The starting design is a 70-residue minibinder that sits against a UspA domain protein, laying its first strand alongside the target's last and flanking it with a helix and its C-terminal tail.

Target sequence: MYKRILIPTDGSDVAEAAIEQAVDLAAKYDAELHALYVVDTDAVAYGLGTEQVDRLKQGKFGEMTELREEAESATRFVHELAEEHGVDVVEHHAGGQPHQVIASHAEDNDIDLIVMGSHGRAGVRRALLGSVTERTLRSTHTPVLVVDYQDVE

Starting binder: MTLKEAVRKFVEHFQGKGPVIVILSDGKSPPIEIEIPPDIVTEEDIDEIVEKIENSENPEEYVRLIEAFQ

The predicted pose of the binder on its target:
Amino acid sequence: MYKRILIPTDGSDVAEAAIEQAVDLAAKYDAELHALYVVDTDAVAYGLGTEQVDRLKQGKFGEMTELREEAESATRFVHELAEEHGVDVVEHHAGGQPHQVIASHAEDNDIDLIVMGSHGRAGVRRALLGSVTERTLRSTHTPVLVVDYQDVE
Amino acid sequence: MTLKEAVRKFVEHFQGKGPVIVILSDGKSPPIEIEIPPDIVTEEDIDEIVEKIENSENPEEYVRLIEAFQ
Repeated sequence: MYKRILIPTDGSDVAEAAIEQAVDLAAKYDAELHALYVVDTDAVAYGLGTEQVDRLKQGKFGEMTELREEAESATRFVHELAEEHGVDVVEHHAGGQPHQVIASHAEDNDIDLIVMGSHGRAGVRRALLGSVTERTLRSTHTPVLVVDYQDVE
Repeated sequence: MTLKEAVRKFVEHFQGKGPVIVILSDGKSPPIEIEIPPDIVTEEDIDEIVEKIENSENPEEYVRLIEAFQ
């Protein structure tokens, strides 16, 4: 019996399979779907000042047009799919170490289930569990469902 | 519904798109990894998944996740 489901997304195609599962579950249980766009500040902080990094951690992308457009694009797919299924969406933007951000948001918003995708690599038959997914599994007490469809590429 | 029947429906939900790996976590115990082949899932495959859940430290949380896909 799930009431609040978290779907972290970085805008990748791999996340789309996880988004589909999260929307299906939210529709079945009439749950709120929490879409969280996470910016990995370690990956983007090179060349940025301390104040810019702090704004990214708060999800304030203002003058960083590419990040803002990526966040809007990633969450747009969640909104479009959720609307087709009659699912309510709550949108979140945040930055930091992704596994910590995900775990903190799950706790702060009383999330009942986290749904995540995993990165596959072209030419690899088994998905390698990505470091964000592996670290999230160790960082939260919230149940996690990880889905990776290897035929995506 | 028995756990075996619930696991069968769970596996059937993910079939049809090729091989898939599903990882279930109860937030407290080591995660359970379920590899779902793209083609035929045998009764032995179902039995192996059931055994992993029954031998886990907190089978009730995994059952809750599995039953979400009914």

All structures and binding effects here are computed predictions, not measurements.

Binder Pro19, Ile21, Ile23 and Ser25 pair backbone to backbone with target Gln150, Asp148, Val146 and Val144, respectively. From the binder's first helix, His13 and Phe14 meet target Gln21. In its tail, Ala68 rests on target Tyr2 and Tyr29, and Phe69 on target Leu25 and Leu145.

## Step 1: G27N

The G27N variant is predicted to bind less tightly than the starting design, our parent sequence. Binder Gly27 makes a backbone hydrogen bond to target His141, whereas the variant cannot be placed reliably. Perhaps this loop needs glycine's small size or flexibility.

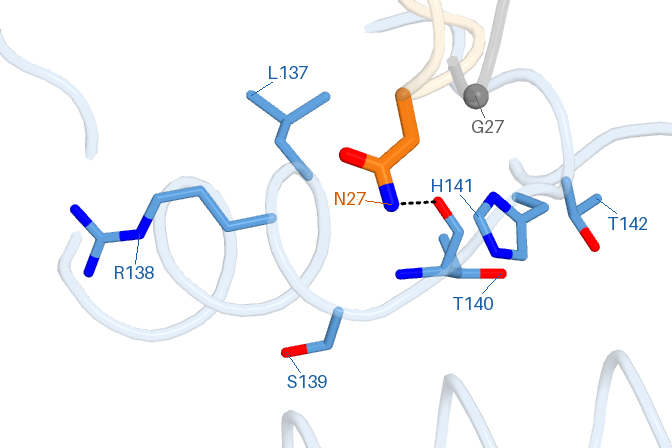
G27N near target Thr140 and His141, with the old residue gray, the new one orange and target residues blue. Only one of the repeated predictions is pictured each time, with dashes for its possible hydrogen bonds; the text goes by what most predictions agree on, which may be fewer bonds.

## Step 2: R64K

R64K probably improves binding in the model, and it joins the parent sequence. In the binder's third helix, arginine only grazes target Met1 and Tyr2. Lysine settles against Met1, possibly because its slimmer tip fits more easily.

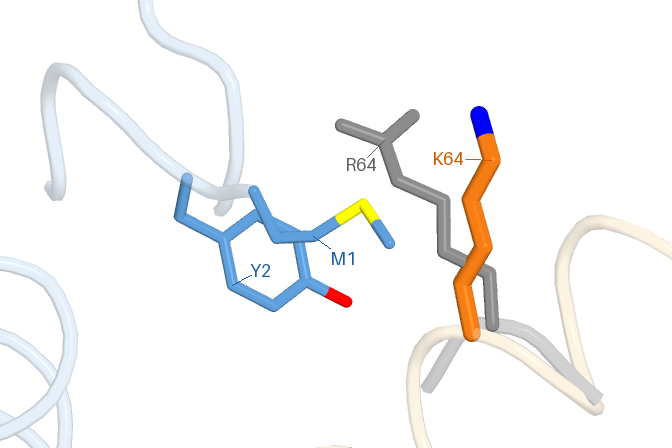
R64K beside target Met1 and Tyr2.

## Step 3: G18Y and I23L

Set against the parent sequence, G18Y with I23L is predicted to bind about the same, and neither is kept. The loop tyrosine reaches target Asp151 and Val152, while leucine preserves the pairing with target Val146 and touches Leu129. Binder Lys17 leaves target Tyr149, which may offset these additions.

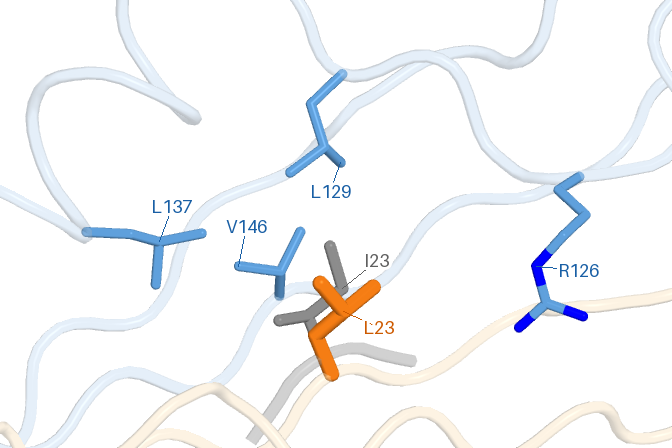
I23L among target Leu129, Leu137 and Val146.

## Step 4: V22W

The V22W variant is expected to bind far less tightly than the parent sequence. Binder Val22 hardly reaches target Leu145 and Val146, yet with tryptophan no trustworthy complex emerges. An indole midway along the pairing strand may simply have nowhere to go.

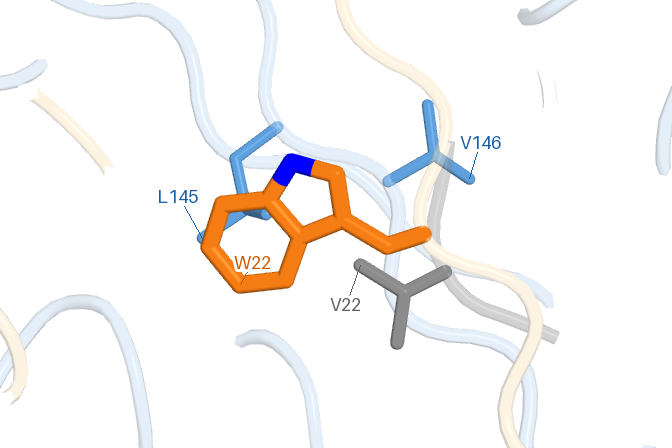
V22W laid onto the parent's pose, beside target Leu145 and Val146.

## Step 5: L65M and F69W

L65M with F69W greatly impairs predicted binding. Binder residue 65 shifts from target Leu113 to Pro143. Tryptophan retains phenylalanine's contacts with target Leu25 and Leu145, adding Gln21, Val147 and a backbone hydrogen bond to Lys28. These contacts do not explain the loss.

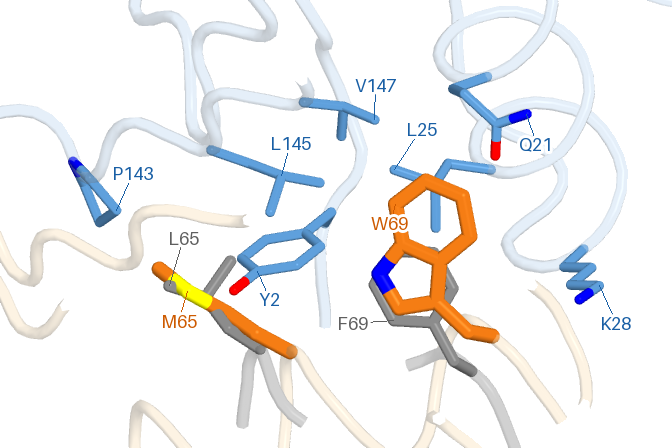
F69W and L65M with target Leu25, Pro143 and Leu145.

## Step 6: D26M and G27Q

Compared with the parent sequence, D26M with G27Q is modelled as binding more weakly. Methionine lies against target Pro143, which aspartate only skims, but glutamine retains just His141 from glycine's light contact with target Thr140 through Pro143. Either edit could be disturbing the loop.

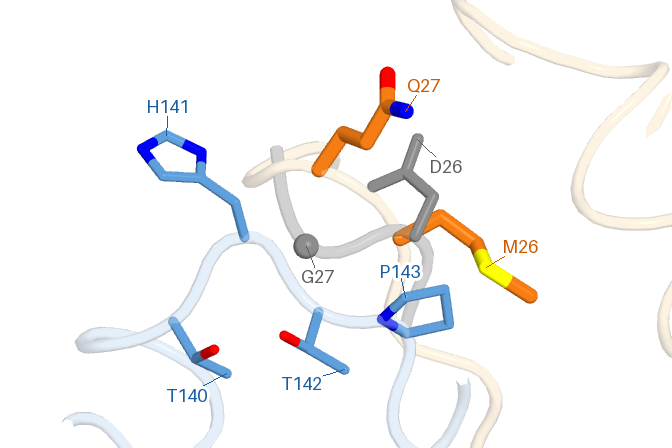
G27Q and D26M along target Thr140 through Pro143.

## Step 7: I21V

The I21V variant is predicted to bind about as tightly as the parent sequence and is set aside. Valine keeps the strand's backbone bond to target Asp148 and its contact with Gln150, and adds Ala127. Isoleucine's extra carbon seems dispensable.

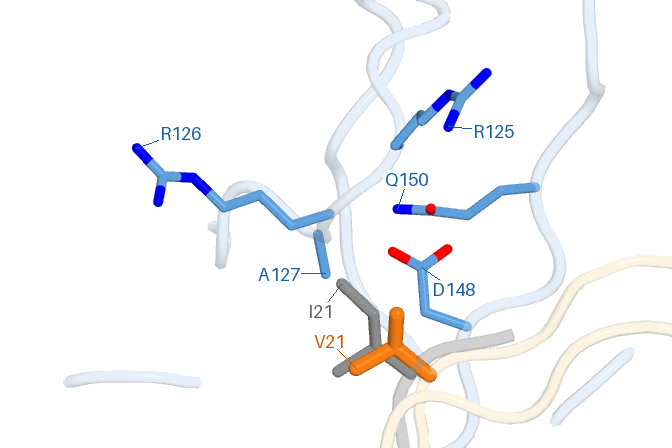
I21V with target Ala127, Asp148 and Gln150.

## Step 8: E33R

E33R makes little difference to computed binding and is not retained. Glu33, on the binder's second strand, forms a salt bridge with target Arg126 in the starting model but has no stable partner in the parent. Arginine merely brushes target Ala127. Tolerance of a reversed charge suggests that the bridge matters little.

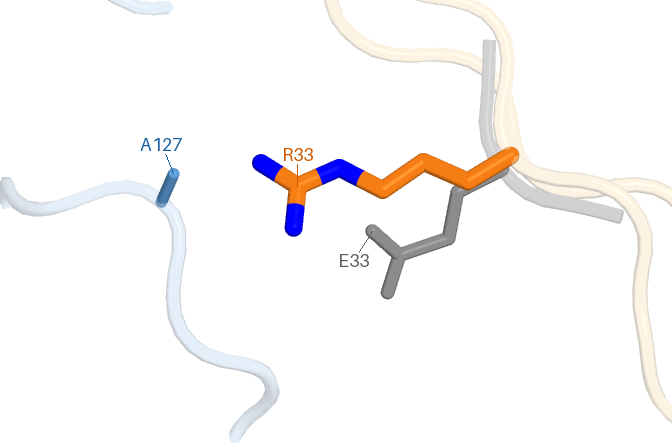
E33R near target Ala127.

## Step 9: P19I and V20G

Against the parent sequence, P19I with V20G is predicted to bind more tightly, and both are carried forward. Binder Ile19 now covers target Val147, while binder Gly18 takes over proline's backbone bond to target Gln150. Binder Gly20 trades valine's contact with target Tyr149 for a backbone bond to Asp148. Removing proline's constraint and adding glycine may let the strand pair more comfortably, though the two contributions cannot be separated.

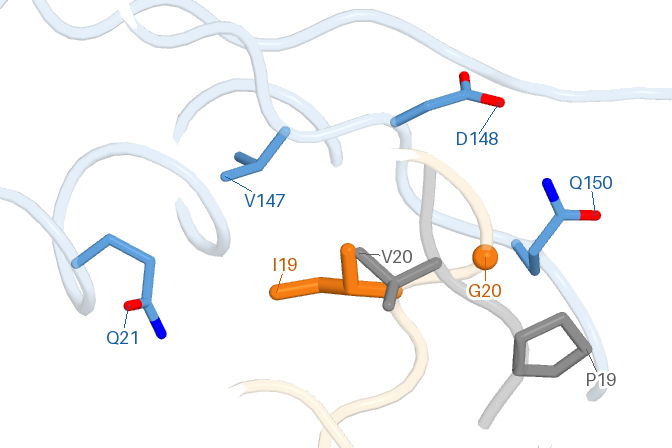
P19I and V20G near target Val147, Asp148 and Gln150, with the old binder laid onto the new pose.

## Step 10: I23V

The I23V variant is expected to bind about as tightly as the parent sequence, so isoleucine stays. The shorter side chain loses target Leu129 but still touches and pairs with Val146, apparently the more important partner.

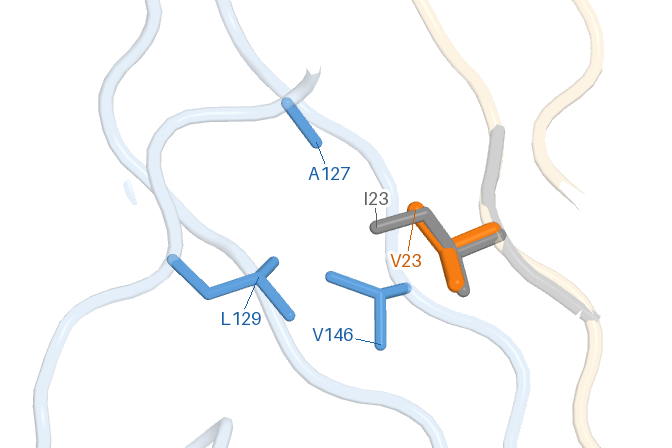
I23V beside target Leu129 and Val146.

## Step 11: I21V and V41I

I21V with V41I leaves predicted binding essentially unchanged, and neither is adopted. Valine again holds the backbone bond to target Asp148, this time leaning on Arg126 and Ala127. Binder residue 41, in a loop, makes no lasting target contact in either form.

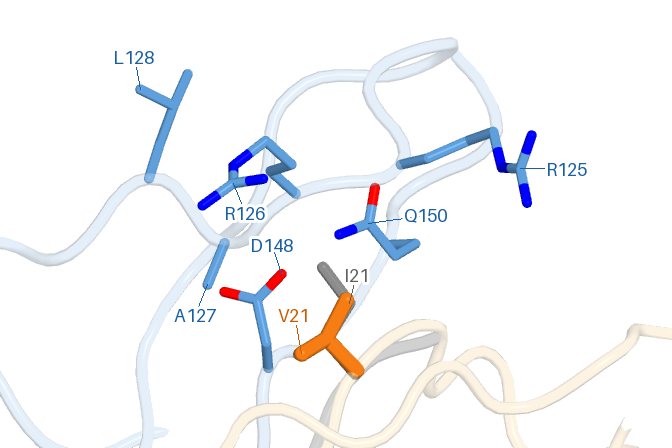
I21V with target Arg126, Ala127 and Asp148.

## Step 12: H13F and L65Q

Next to the parent sequence, H13F with L65Q is computed to bind far more weakly. Phenylalanine cannot replace histidine's hydrogen bond to target Gln21, and binder residue 65 remains at the fringe of the interface. Binder Phe14 also leaves target Gln21, and binder Gly18 and Gly20 lose their backbone pairing. A new salt bridge from binder Lys17 to target Asp24 apparently cannot compensate.

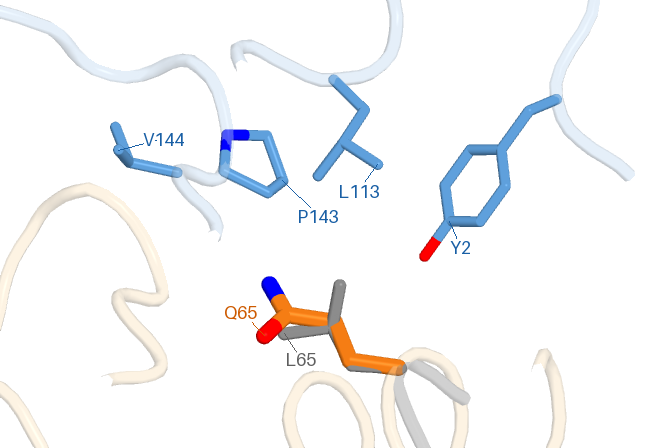
L65Q near target Tyr2, Leu113 and Pro143.

## Step 13: G18S and D26F

The variant with G18S and D26F is predicted to bind far less tightly than the parent sequence. Serine preserves the backbone bond to target Gln150. Phenylalanine presses on target Pro143, and binder Ser25 moves its packing from target Val144 to Leu137. The same shift occurs in step 6, so bulk at position 26 may distort the strand's end, although G18S could also contribute.

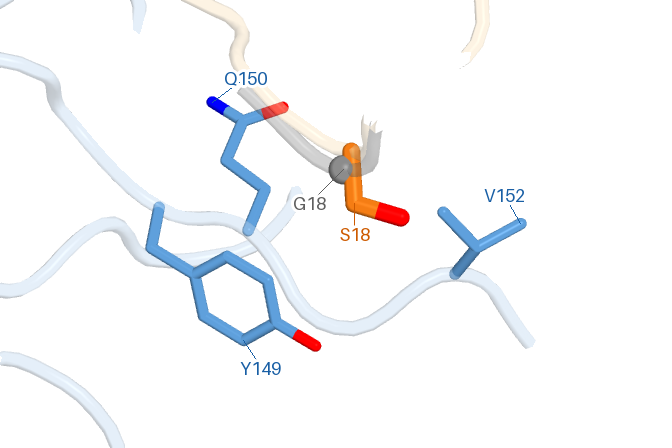
G18S beside target Tyr149, Gln150 and Val152.

## Step 14: K17R and I21T

K17R with I21T probably makes no difference to modelled binding, and the parent sequence stands. Arginine, like lysine, only skirts the target. Threonine maintains the pairing with target Asp148 and adds Ala127, suggesting that this site accepts a polar side chain. Binder Gln70 loses its backbone bond to target Lys28.

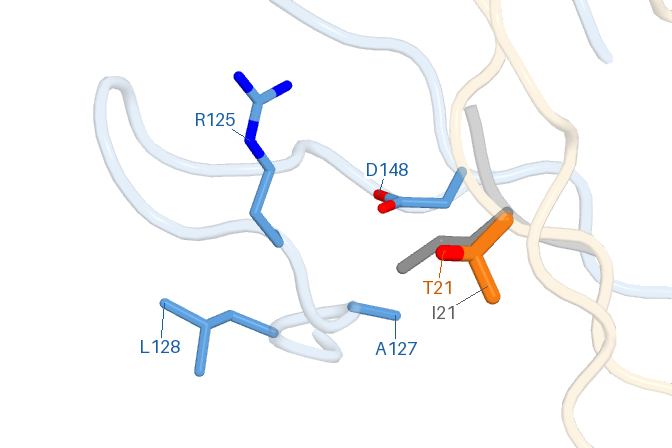
I21T with target Ala127 and Asp148.

## Step 15: I21Q and A68I

Relative to the parent sequence, I21Q with A68I is predicted to bind more tightly, and both edits are kept. The binder's new Gln21 adds a hydrogen bond to target Asp148 on top of the backbone pairing. In the tail, Ile68 extends alanine's packing on target Tyr2 to Leu25 and Tyr29, while giving up a backbone bond to Lys28. An amide suits a carboxylate and isoleucine suits a hydrophobic patch, so either or both could account for the gain.

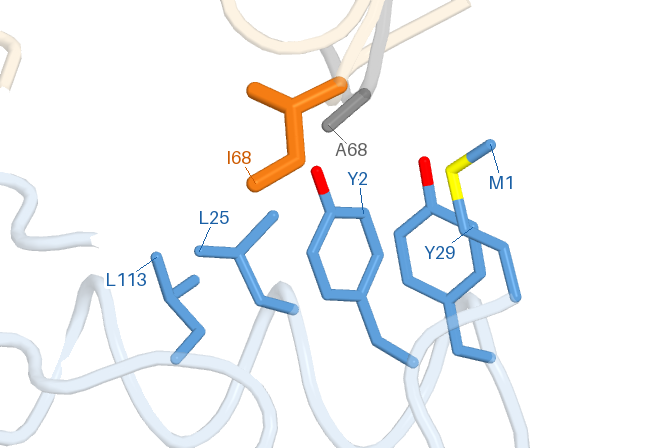
A68I among target Tyr2, Leu25 and Tyr29.

## Step 16: Q21N and S25I

The variant with Q21N and S25I is expected to bind far less tightly than the parent sequence. The shorter asparagine loses the extra hydrogen bond to target Asp148, while isoleucine keeps serine's pairing with target Val144 and adds packing there. One lost bond hardly explains so large a drop, and bulk at binder position 25 may share the blame.

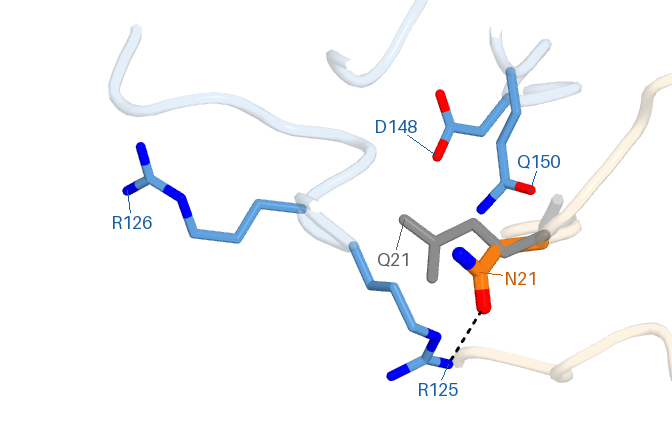
Q21N near target Asp148 and Gln150.

## Step 17: F14Q and I19Y

F14Q with I19Y is predicted to impair binding. Glutamine replaces phenylalanine's packing on target Gln21 with a hydrogen bond. Tyrosine keeps isoleucine's contacts and reaches further, bonding to the backbone of target Ala17 and to target Gln21. However, binder His13 loses its bond to target Gln21, and binder Gln21 its extra bond to target Asp148, so the new interactions may displace better ones.

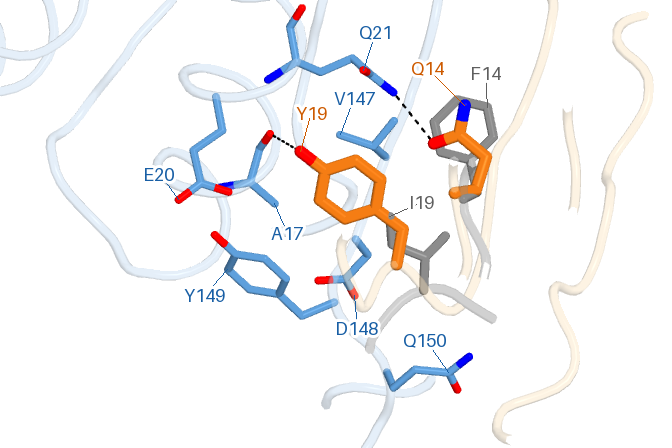
I19Y and F14Q with target Ala17, Gln21, Val147 and Tyr149.

## Step 18: D26N

Set beside the parent sequence, D26N is computed to bind more weakly. Both side chains make only glancing contact with target His141 and Pro143, so the local contacts offer no explanation. Farther away, binder Gln21 loses its extra bond to target Asp148, which may contribute.

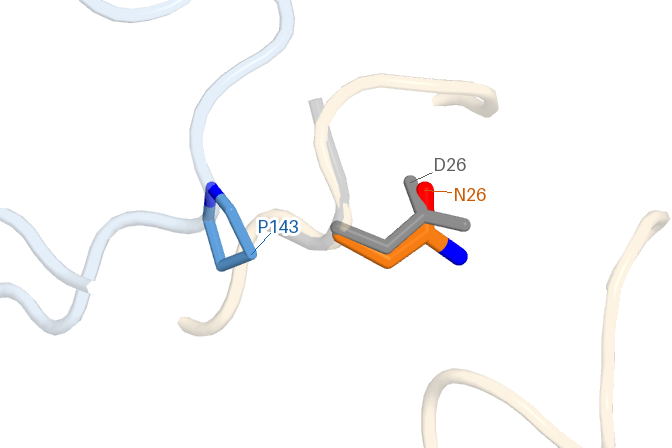
D26N near target Pro143.

## The final design

The best design comes from step 15 and carries P19I, V20G, I21Q, R64K and A68I. It is predicted to bind far more tightly than the starting design, and its interface is modelled with confidence.

Final binder: MTLKEAVRKFVEHFQGKGIGQVILSDGKSPPIEIEIPPDIVTEEDIDEIVEKIENSENPEEYVKLIEIFQ

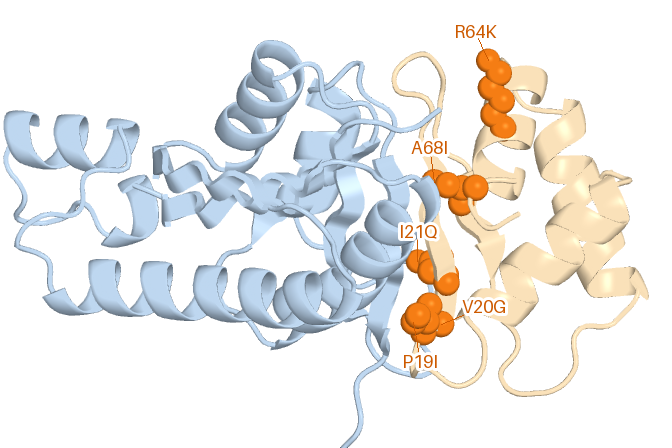
The final complex, with the target pale blue, the binder pale orange and side chains that differ from the start as orange spheres.

## What this target wants

The predictions favor a binder strand paired with target Val144 through Gln150, using the backbones of binder Gly18, Gly20, Gln21, Ile23 and Ser25. Along it, they prefer isoleucine at 19, over target Val147, combined with glycine at 20. Binder position 23 accepts a modest aliphatic side chain. Position 21 tolerates isoleucine, valine or threonine, while glutamine offers an extra bond to target Asp148.

On one flank, the models favor keeping binder His13 as a hydrogen-bond partner and Phe14 as a packing partner for target Gln21. On the other, they favor binder Lys64 against target Met1, with hydrophobic Ile68 and Phe69 covering the patch of target Tyr2, Leu25 and Tyr29.

They argue against tryptophan at binder position 22 and against replacing Asp26 or Gly27. Larger residues at 25 and 69, and substitutions of Leu65, also look risky, though these appear only in paired edits. Extra contacts alone are a poor guide, since several variants touch more of the target yet are predicted to bind more weakly.